Side-chain changes in an antibody Fv against a DUF397 domain-containing protein

The target was a DUF397 domain-containing protein from Actinomycetes: MAPTATPRSVFTDWFRSTRSNNGNQCVEVRFDGDAVLIRDSKYRRDPAHRPADEPIITVTAREWSAFLDALRTAHRSPGALTASTAADGHTTLRHGTTVLRYTPPEWDAFLLGVHDGEFDRTALTV

The starting Fv, numbered sequentially along each chain, was: VH: QVQLVQSGAEVKKPGASVKVSCKAFGYTFTDYYIHWVRQAPGQGLEWVGWINPEDGATNYAQKFQGRVTMTRDTSISTAYMELSRLRSDDTAVYYCARAEVIHSPLDIWGQGTMVTVSS VL: DIQMTQSPSSVSASVGDRVTIACRASESVVRLFNWYQQRPGKAPQLLIYAADRLQSGVPSRFSGSGSGTDFTLTINSLQPEDFATYYCQQALSYRATFGGGTKLEIK

Predicted complex (target, then binder):
């Protein structure tokens, strides 16, 4: 297995897993202090979509960490950020009324990145 | 006690259909996926598909597409697998098993249902 | 679909022995990987999940290791009840697949 990814700063631009084949078909994440923002890069490919209406999931760093731990151990998320699998293999990522939908290749690349630590935030050393 | 209890053994002729049931006890039925896995005599485990009891969504192994239908009745916490156009090589024990999320292990299995297809 | 290749297909061993069973996935499944035990005439039972975590009630003589494509089940100090068939299974894909099984027989 490739080396574990370096944890990221608590402030980032939008990034994706290094395992993604296509930057226009991926799970994208941004860290903004205590907030973690998640979006679907596919949204902007549809010319009928208005940028102002882009669905963005926002969770706390604590919610994000718990979600990632649940993914790595194959457990149900303990919080409001949830992922479920539809009949066609798409993953529905939900937080409140906000829903993002990912194809199996997009979600698989995200999971590979999760297991490599690519979406972890810097752990502070005392 | 968490358990999955399956319907009894079936003997069928080629061309017939069989419907196997899997009743859940001791947990919230709609919180867990139900997988179906079969095992021909002396052979290994073969995944047939899954159903999400919450919304009824299903996914089937390619080999069974068009011949298998998975359903559920949430009012009695029961999942079903129906296999049609039976052939002798469908003779197997059919298991149901649950998973917390799609990536979870199959942590509780039913006792199995023997389906025998013979002339 | 992700192919799972399990080896050996059978092994003979004595009570007290250490036994190792291998499983290889055709592509990385990270640690979303499980082992099941099936005693003769019984349904399979979950033994190890997430590559190396023991299911509740499983004796500590069982251990799992591996990540990515190569995984190992080890049984230390084999007991009479351990003579069974063992199956690996990947859980990365929304379409599960199993290894062909390893039958562990008493010598």
């Amino acid at each position: 297995m490739a080396p574990t990814a370096t944890p990221r700063s608590v402030f980032t631009d939008w990034f994706r897993s290094t395992r993604s084949n296509n930057g226009n078909q991926c799970v994208e994440v941004r860290f903004d202090g205590d907030a973690v923002l998640i979006r679907d890069s596919k949204y902007r490919r549809d010319p009928a979509h208005r940028p102002a209406d882009e669905p963005i999931i926002t969770v706390t760093a604590r919610e994000w960490s718990a979600f990632l731990d649940a993914l790595r151990t194959a457990h149900r998320s303990p919080g409001a950020l949830t992922a479920s699998t539809a009949a066609d293999g798409h993953t529905t990522l939900r937080h409140g009324t906000t829903v993002l939908r990912y194809t199996p290749p997009e979600w698989d690349a995200f999971l590979l990145g999760v297991h490599d630590g690519e979406f972890d935030r810097t752990a502070l050393t005392v | 006690q968490v358990q999955l209890v399956q319907s009894g053994a079936e003997v069928k002729k080629p061309g017939a259909s069989v419907k196997v049931s899997c009743k859940a006890f001791g947990y919230t039925f709609t919180d867990y996926y139900i997988h179906w896995v079969r095992q021909a005599p002396g052979q290994g485990l073969e995944w047939v598909g899954w159903i999400n009891p919450e919304d009824g969504a299903t996914n089937y192994a390619q080999k069974f597409q068009g011949r298998v239908t998975m359903t559920r009745d949430t009012s009695i916490s029961t999942a079903y697998m129906e296999l049609s156009r039976l052939r002798s090589d469908d003779t197997a024990v059919y298991y149901c098993a649950r998973a917390e999320v799609i990536h979870s292990p199959l942590d509780i299995w039913g006792q199995g249902t023997m389906v025998t297809v013979s002339s | 679909d992700i192919q799972m290749t399990q080896s050996p297909s059978s092994v003979s061993a004595s009570v007290g022995d250490r036994v190792t069973i291998a499983c290889r996935a055709s592509e990385s499944v990270v640690r979303l990987f499980n082992w099941y035990q099936q005693r003769p005439g019984k349904a399979p039972q979950l033994l190890i999940y997430a590559a190396d975590r023991l299911q509740s009630g499983v004796p500590s003589r069982f251990s799992g290791s591996g990540s990515g494509t190569d995984f190992t089940l080890t049984i230390n100090s084999l007991q009479p009840e351990d003579f069974a068939t063992y199956y690996c299974q990947q859980a990365l894909s929304y379409r599960a697949t199993f290894g062909g099984g390893t039958k562990l027989e008493i010598k």

Nothing here was measured; every structure and every effect on binding is a computed prediction.

Round 1 changed E to Y at position 100, V to W at 101 and H to V at 103, all in VH CDR3. E100 had hydrogen-bonded to target H75 and the R76 backbone, V101 had rested against both residues, and H103 against target L111. The main point about these changes was that they greatly weakened the predicted interaction. No reliable pose emerged, possibly because two large rings crowded the H75–R76 loop.

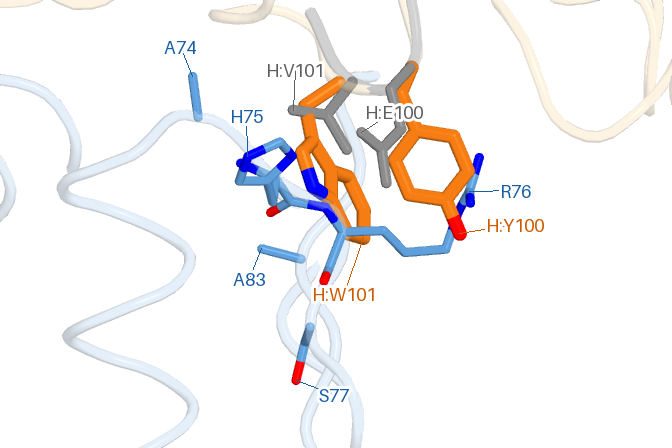
VH E to Y at position 100 and V to W at 101 are overlaid on the earlier pose near target H75 and R76, with old side chains gray, new ones orange and target residues blue. The close-ups each come from a single predicted structure, whose polar contacts are dashed; only those that persist from model to model count as bonds in the text.

Round 2 changed VH W to H at position 50, T to A at 58 and E to W at 100. In CDR2, W50 had lain against target T85 and T58 had grazed A87, while E100 had held the H75–R76 loop. Once these changes were in the sequence, predicted affinity was far lower. The Fv could not be placed with confidence, leaving the cause unresolved.

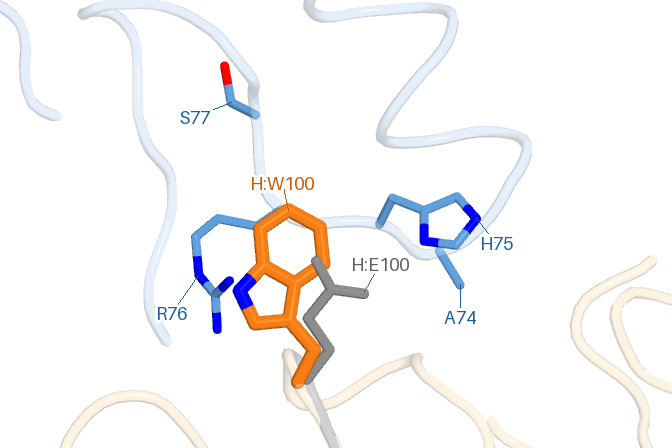
VH E to W at position 100 is overlaid on the earlier pose near target H75 and R76.

Round 3 changed VH E to D at position 100 and V to N at 101, both facing target H75 and R76, and VL Y to S at 49, a framework residue that had brushed target T73 and H75. With these changes, modelled binding weakened sharply. The pose was uncertain, and keeping an acid at VH 100 was evidently not enough.

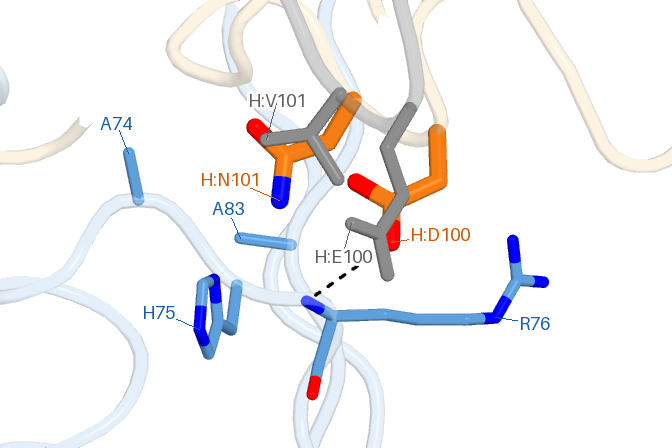
VH E to D at position 100 and V to N at 101 appear beside target H75 and R76.

Round 4 changed the same VH pair at target H75 and R76, this time E to S at position 100 and V to Y at 101. Here the changes lowered predicted binding greatly. No dependable pose resulted, perhaps because serine lacks the reach and charge of glutamate, although the tyrosine could also have contributed.

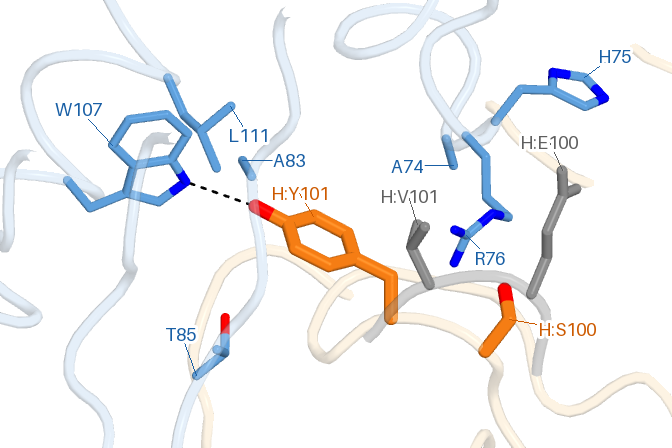
VH E to S at position 100 and V to Y at 101 are shown with target H75, R76 and T85.

Round 5 changed VH T to A at position 58, V to F at 101 and I to L at 102. The old residues had, respectively, skimmed target A87, leaned on H75 and R76, and lain against T85. The prediction placed this variant below the working design, still the starting Fv. Its contacts could not be assigned, but CDR3 may have fitted poorly with reshaped hydrophobic side chains.

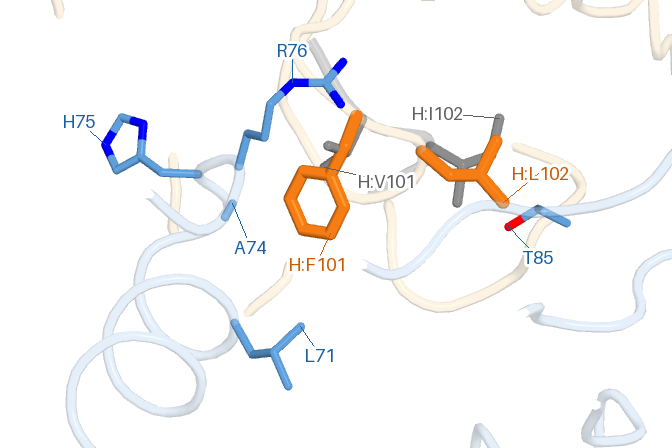
VH V to F at position 101 and I to L at 102 appear with target H75, R76 and T85.

Round 6 changed only VH T to A at position 58, at the fringe of target A87. What mattered about this change was that it greatly strengthened the predicted interaction, and it entered the working design. Alanine made equally little contact with A87, so the contacts did not explain the gain; a smaller residue may have let CDR2 settle differently. The losses in rounds 2 and 5 therefore probably came from the accompanying changes.

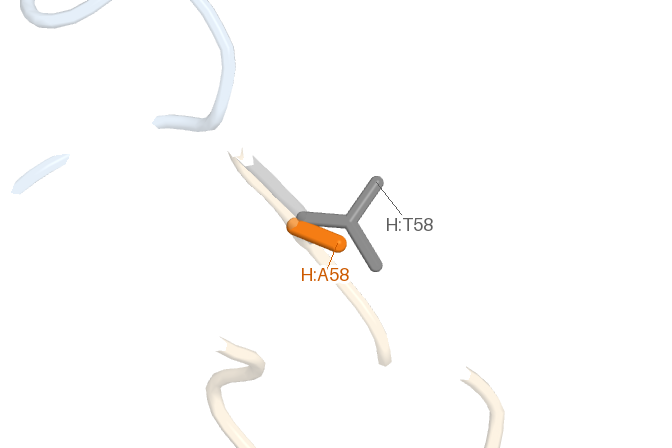
VH T to A at position 58 is shown, with no target residue near enough to draw.

Round 7 changed VH D to G at position 31, in CDR1, and S to T at 104, in CDR3. The D31 backbone had hydrogen-bonded to target R76, and S104 to the backbone of target A74. Once both were present, expected affinity was much lower. There was no trustworthy pose; glycine may have loosened its loop, or threonine's extra methyl group may have lacked room.

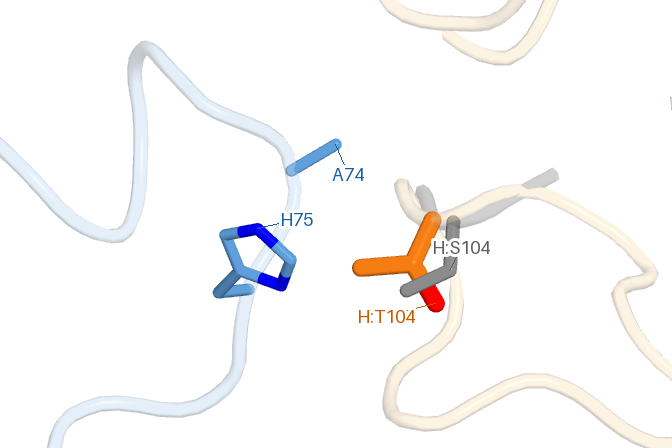
VH S to T at position 104 appears beside target A74 and H75.

Round 8 changed VH W to Q at position 50, where the indole had pressed against target T85. With this single change, predicted binding weakened severely. The complex was no longer confidently modelled, suggesting that a flexible polar side chain could not replace a broad ring against this target strand.

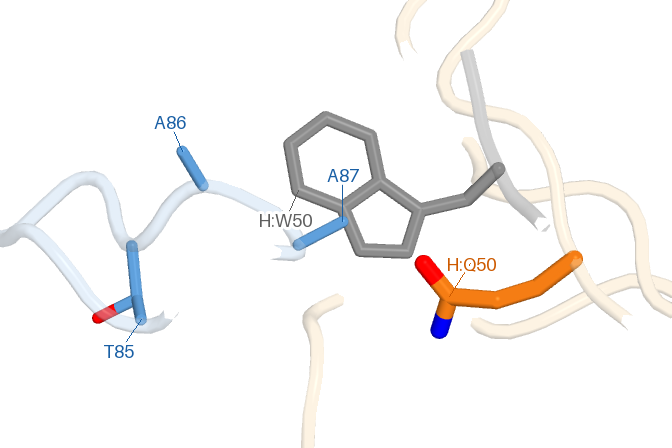
VH W to Q at position 50 is shown with target T85, A86 and A87.

Round 9 changed VL Y to T at position 94, in CDR3, where the ring had covered target G89 and P104. Here the change lowered computed binding. Threonine only grazed target T85, A87 and G89. VL R53 gained contact with target T73, but VH W50 shifted from T85 to A87, and VH A57 and N59 lost their hold on A87. The ring thus seemed to support the neighbouring VH contacts too.

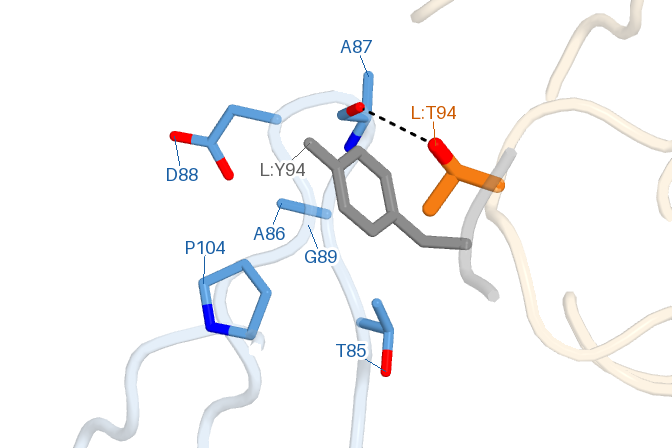
VL Y to T at position 94 appears with target A87, G89 and P104.

Round 10 changed VH A to G at position 57, which had packed against target A87, and VL R to K at 31, a CDR1 residue that had lain against target M1. The predicted effect on binding was an improvement, and both changes were carried forward. G57 scarcely reached A87, K31 only brushed target M1 and H115, and VH V101 lost its packing against target A74. These thinner contacts did not explain the gain, and neither change was tested alone.

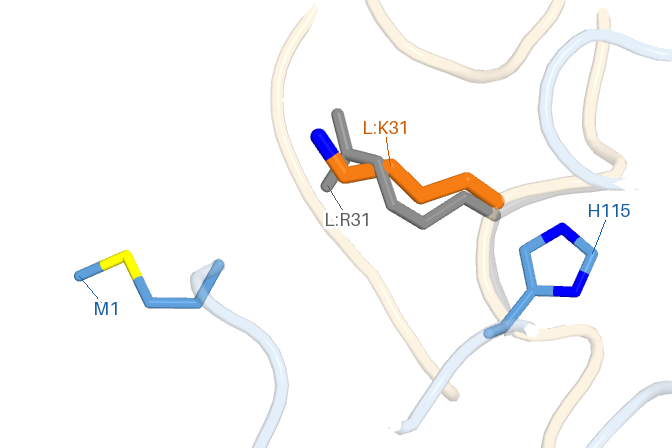
VL R to K at position 31 is shown with target M1 and H115.

Round 11 changed L to F at position 92, Y to F at 94 and A to T at 96, all in VL CDR3. L92 had contacted target L111, Y94 had covered G89 and P104, and A96 had made no lasting contact. The calculation ranked the variant above the working design, which it replaced. F92 spread across target D108, L111 and L112, while F94 kept the tyrosine's packing and T96 still had no stable partner. Wider coverage of this partly hydrophobic helix face was a plausible reason, though no change was isolated.

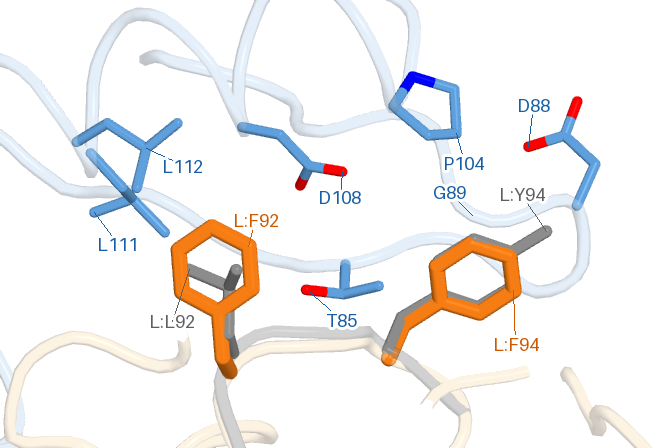
VL L to F at position 92 and Y to F at 94 appear with target G89, P104, D108, L111 and L112.

Round 12 changed VH E to S at position 100, with VL V to F at 30 and L to Y at 32 in CDR1. E100 by now also formed a salt bridge with target R76; V30 had touched target L112 and H115, and L32 had touched A74 and H115. The notable result was a much weaker predicted interaction. S100 kept only a hydrogen bond to the R76 backbone, and F30 only the L112 contact. Y32 bonded to H115 and packed against it and L111, while VL F92 lost target L111 and VH V101 lost H75. Losing the glutamate and crowding the helix may both have contributed.

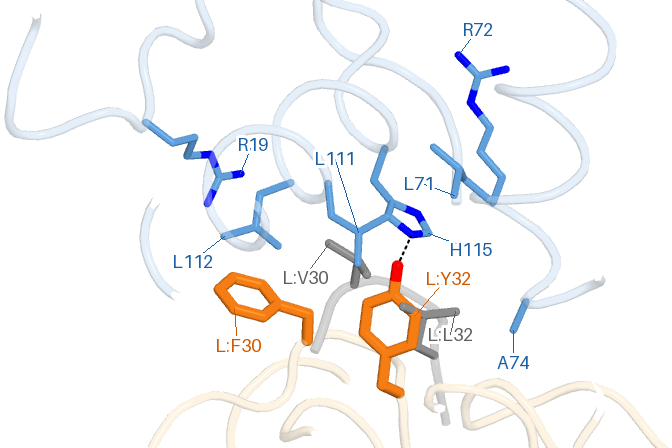
VL V to F at position 30 and L to Y at 32 are shown with target L111, L112 and H115.

Round 13 changed VH E to D at position 100, the partner of target H75 and R76, and VL L to K at 32, which had sat against target A74 and H115. With this pair, modelled binding weakened. D100 kept the salt bridge and a hydrogen bond to R76 but lost H75. K32 hydrogen-bonded to target H115 and the L71 and R72 backbones, and VH D31 gained a salt bridge to R76, while VL V30 lost target L112. The new polar contacts perhaps could not repay a shorter acid and the cost of partly burying lysine.

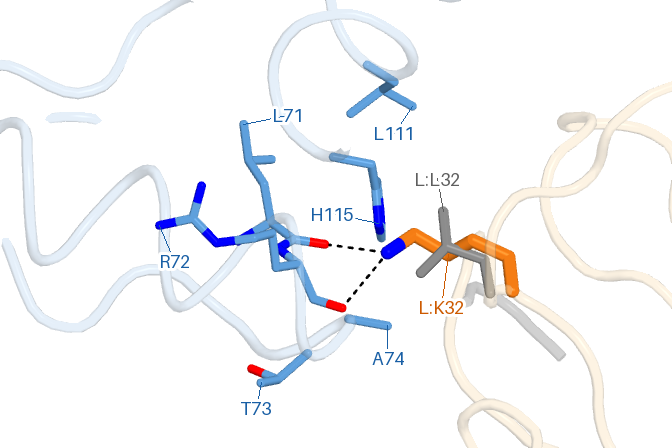
VL L to K at position 32 appears with target L71, R72, A74 and H115.

Round 14 changed VH V to D at position 101, which had rested on target H75 and R76. Here predicted binding stayed about level, and the change was not kept. Aspartate only skimmed target H75, R76 and A83, but VL Y49, A50 and F94 gained packing against target H75, T73 and D88, respectively, which may have compensated.

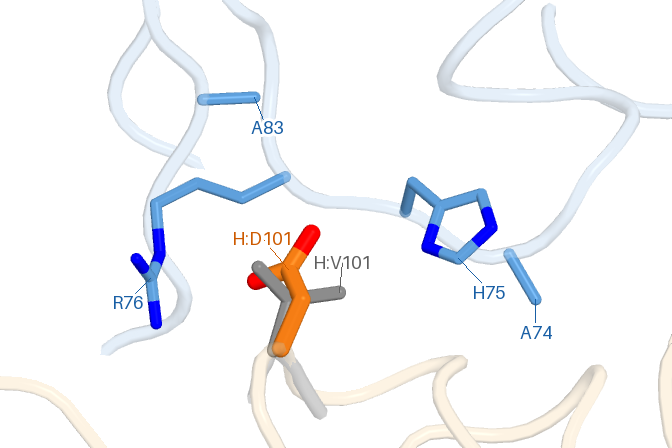
VH V to D at position 101 is shown with target H75, R76 and A83.

The best design combined the changes of rounds 6, 10 and 11 and was predicted to bind far better than the start: VH: QVQLVQSGAEVKKPGASVKVSCKAFGYTFTDYYIHWVRQAPGQGLEWVGWINPEDGGANYAQKFQGRVTMTRDTSISTAYMELSRLRSDDTAVYYCARAEVIHSPLDIWGQGTMVTVSS VL: DIQMTQSPSSVSASVGDRVTIACRASESVVKLFNWYQQRPGKAPQLLIYAADRLQSGVPSRFSGSGSGTDFTLTINSLQPEDFATYYCQQAFSFRTTFGGGTKLEIK

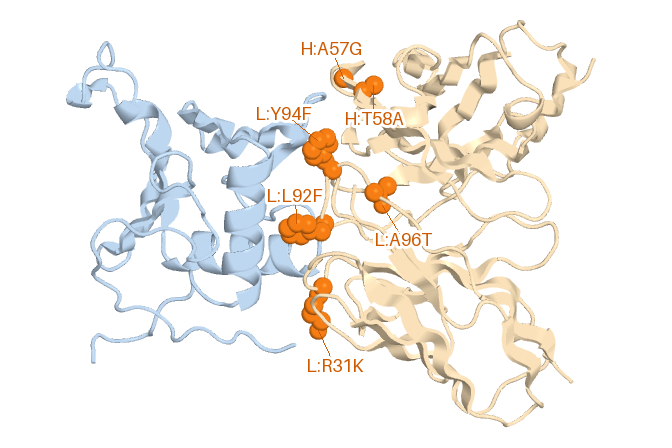
The whole final complex shows the target in pale blue and the Fv in pale orange, with side chains that differ from the start as orange spheres.

The predictions favored a binder that engaged three parts of this target. At the A74–R76 loop, they favored glutamate at VH 100, long enough to bond with H75 while pairing with R76, supported by VH D31 and S104. Every variant lacking that glutamate fared worse, although each carried other changes. VH 101 accepted valine or aspartate, whereas aromatic residues there appeared only in poorer variants.

Along target T85–G89, the predictions favored tryptophan at VH 50 and an aromatic ring at VL 94, whose hydroxyl seemed dispensable. VH Y33 and N59 bonded to the target backbone there, and VH I102 packed against T85. Alanine was strongly preferred to threonine at VH 58, and glycine at VH 57 was favored jointly with lysine at VL 31.

On the target helix bearing L111, L112 and H115, the favored surface was largely hydrophobic: VL V30, L32 and F92, the last introduced together with F94 and T96, beside VH H103. The predictions argued against replacing the rings at VH 50 or VL 94 with smaller polar residues and, less directly, against adding bulk at VL 30 and 32 or charge at VL 32.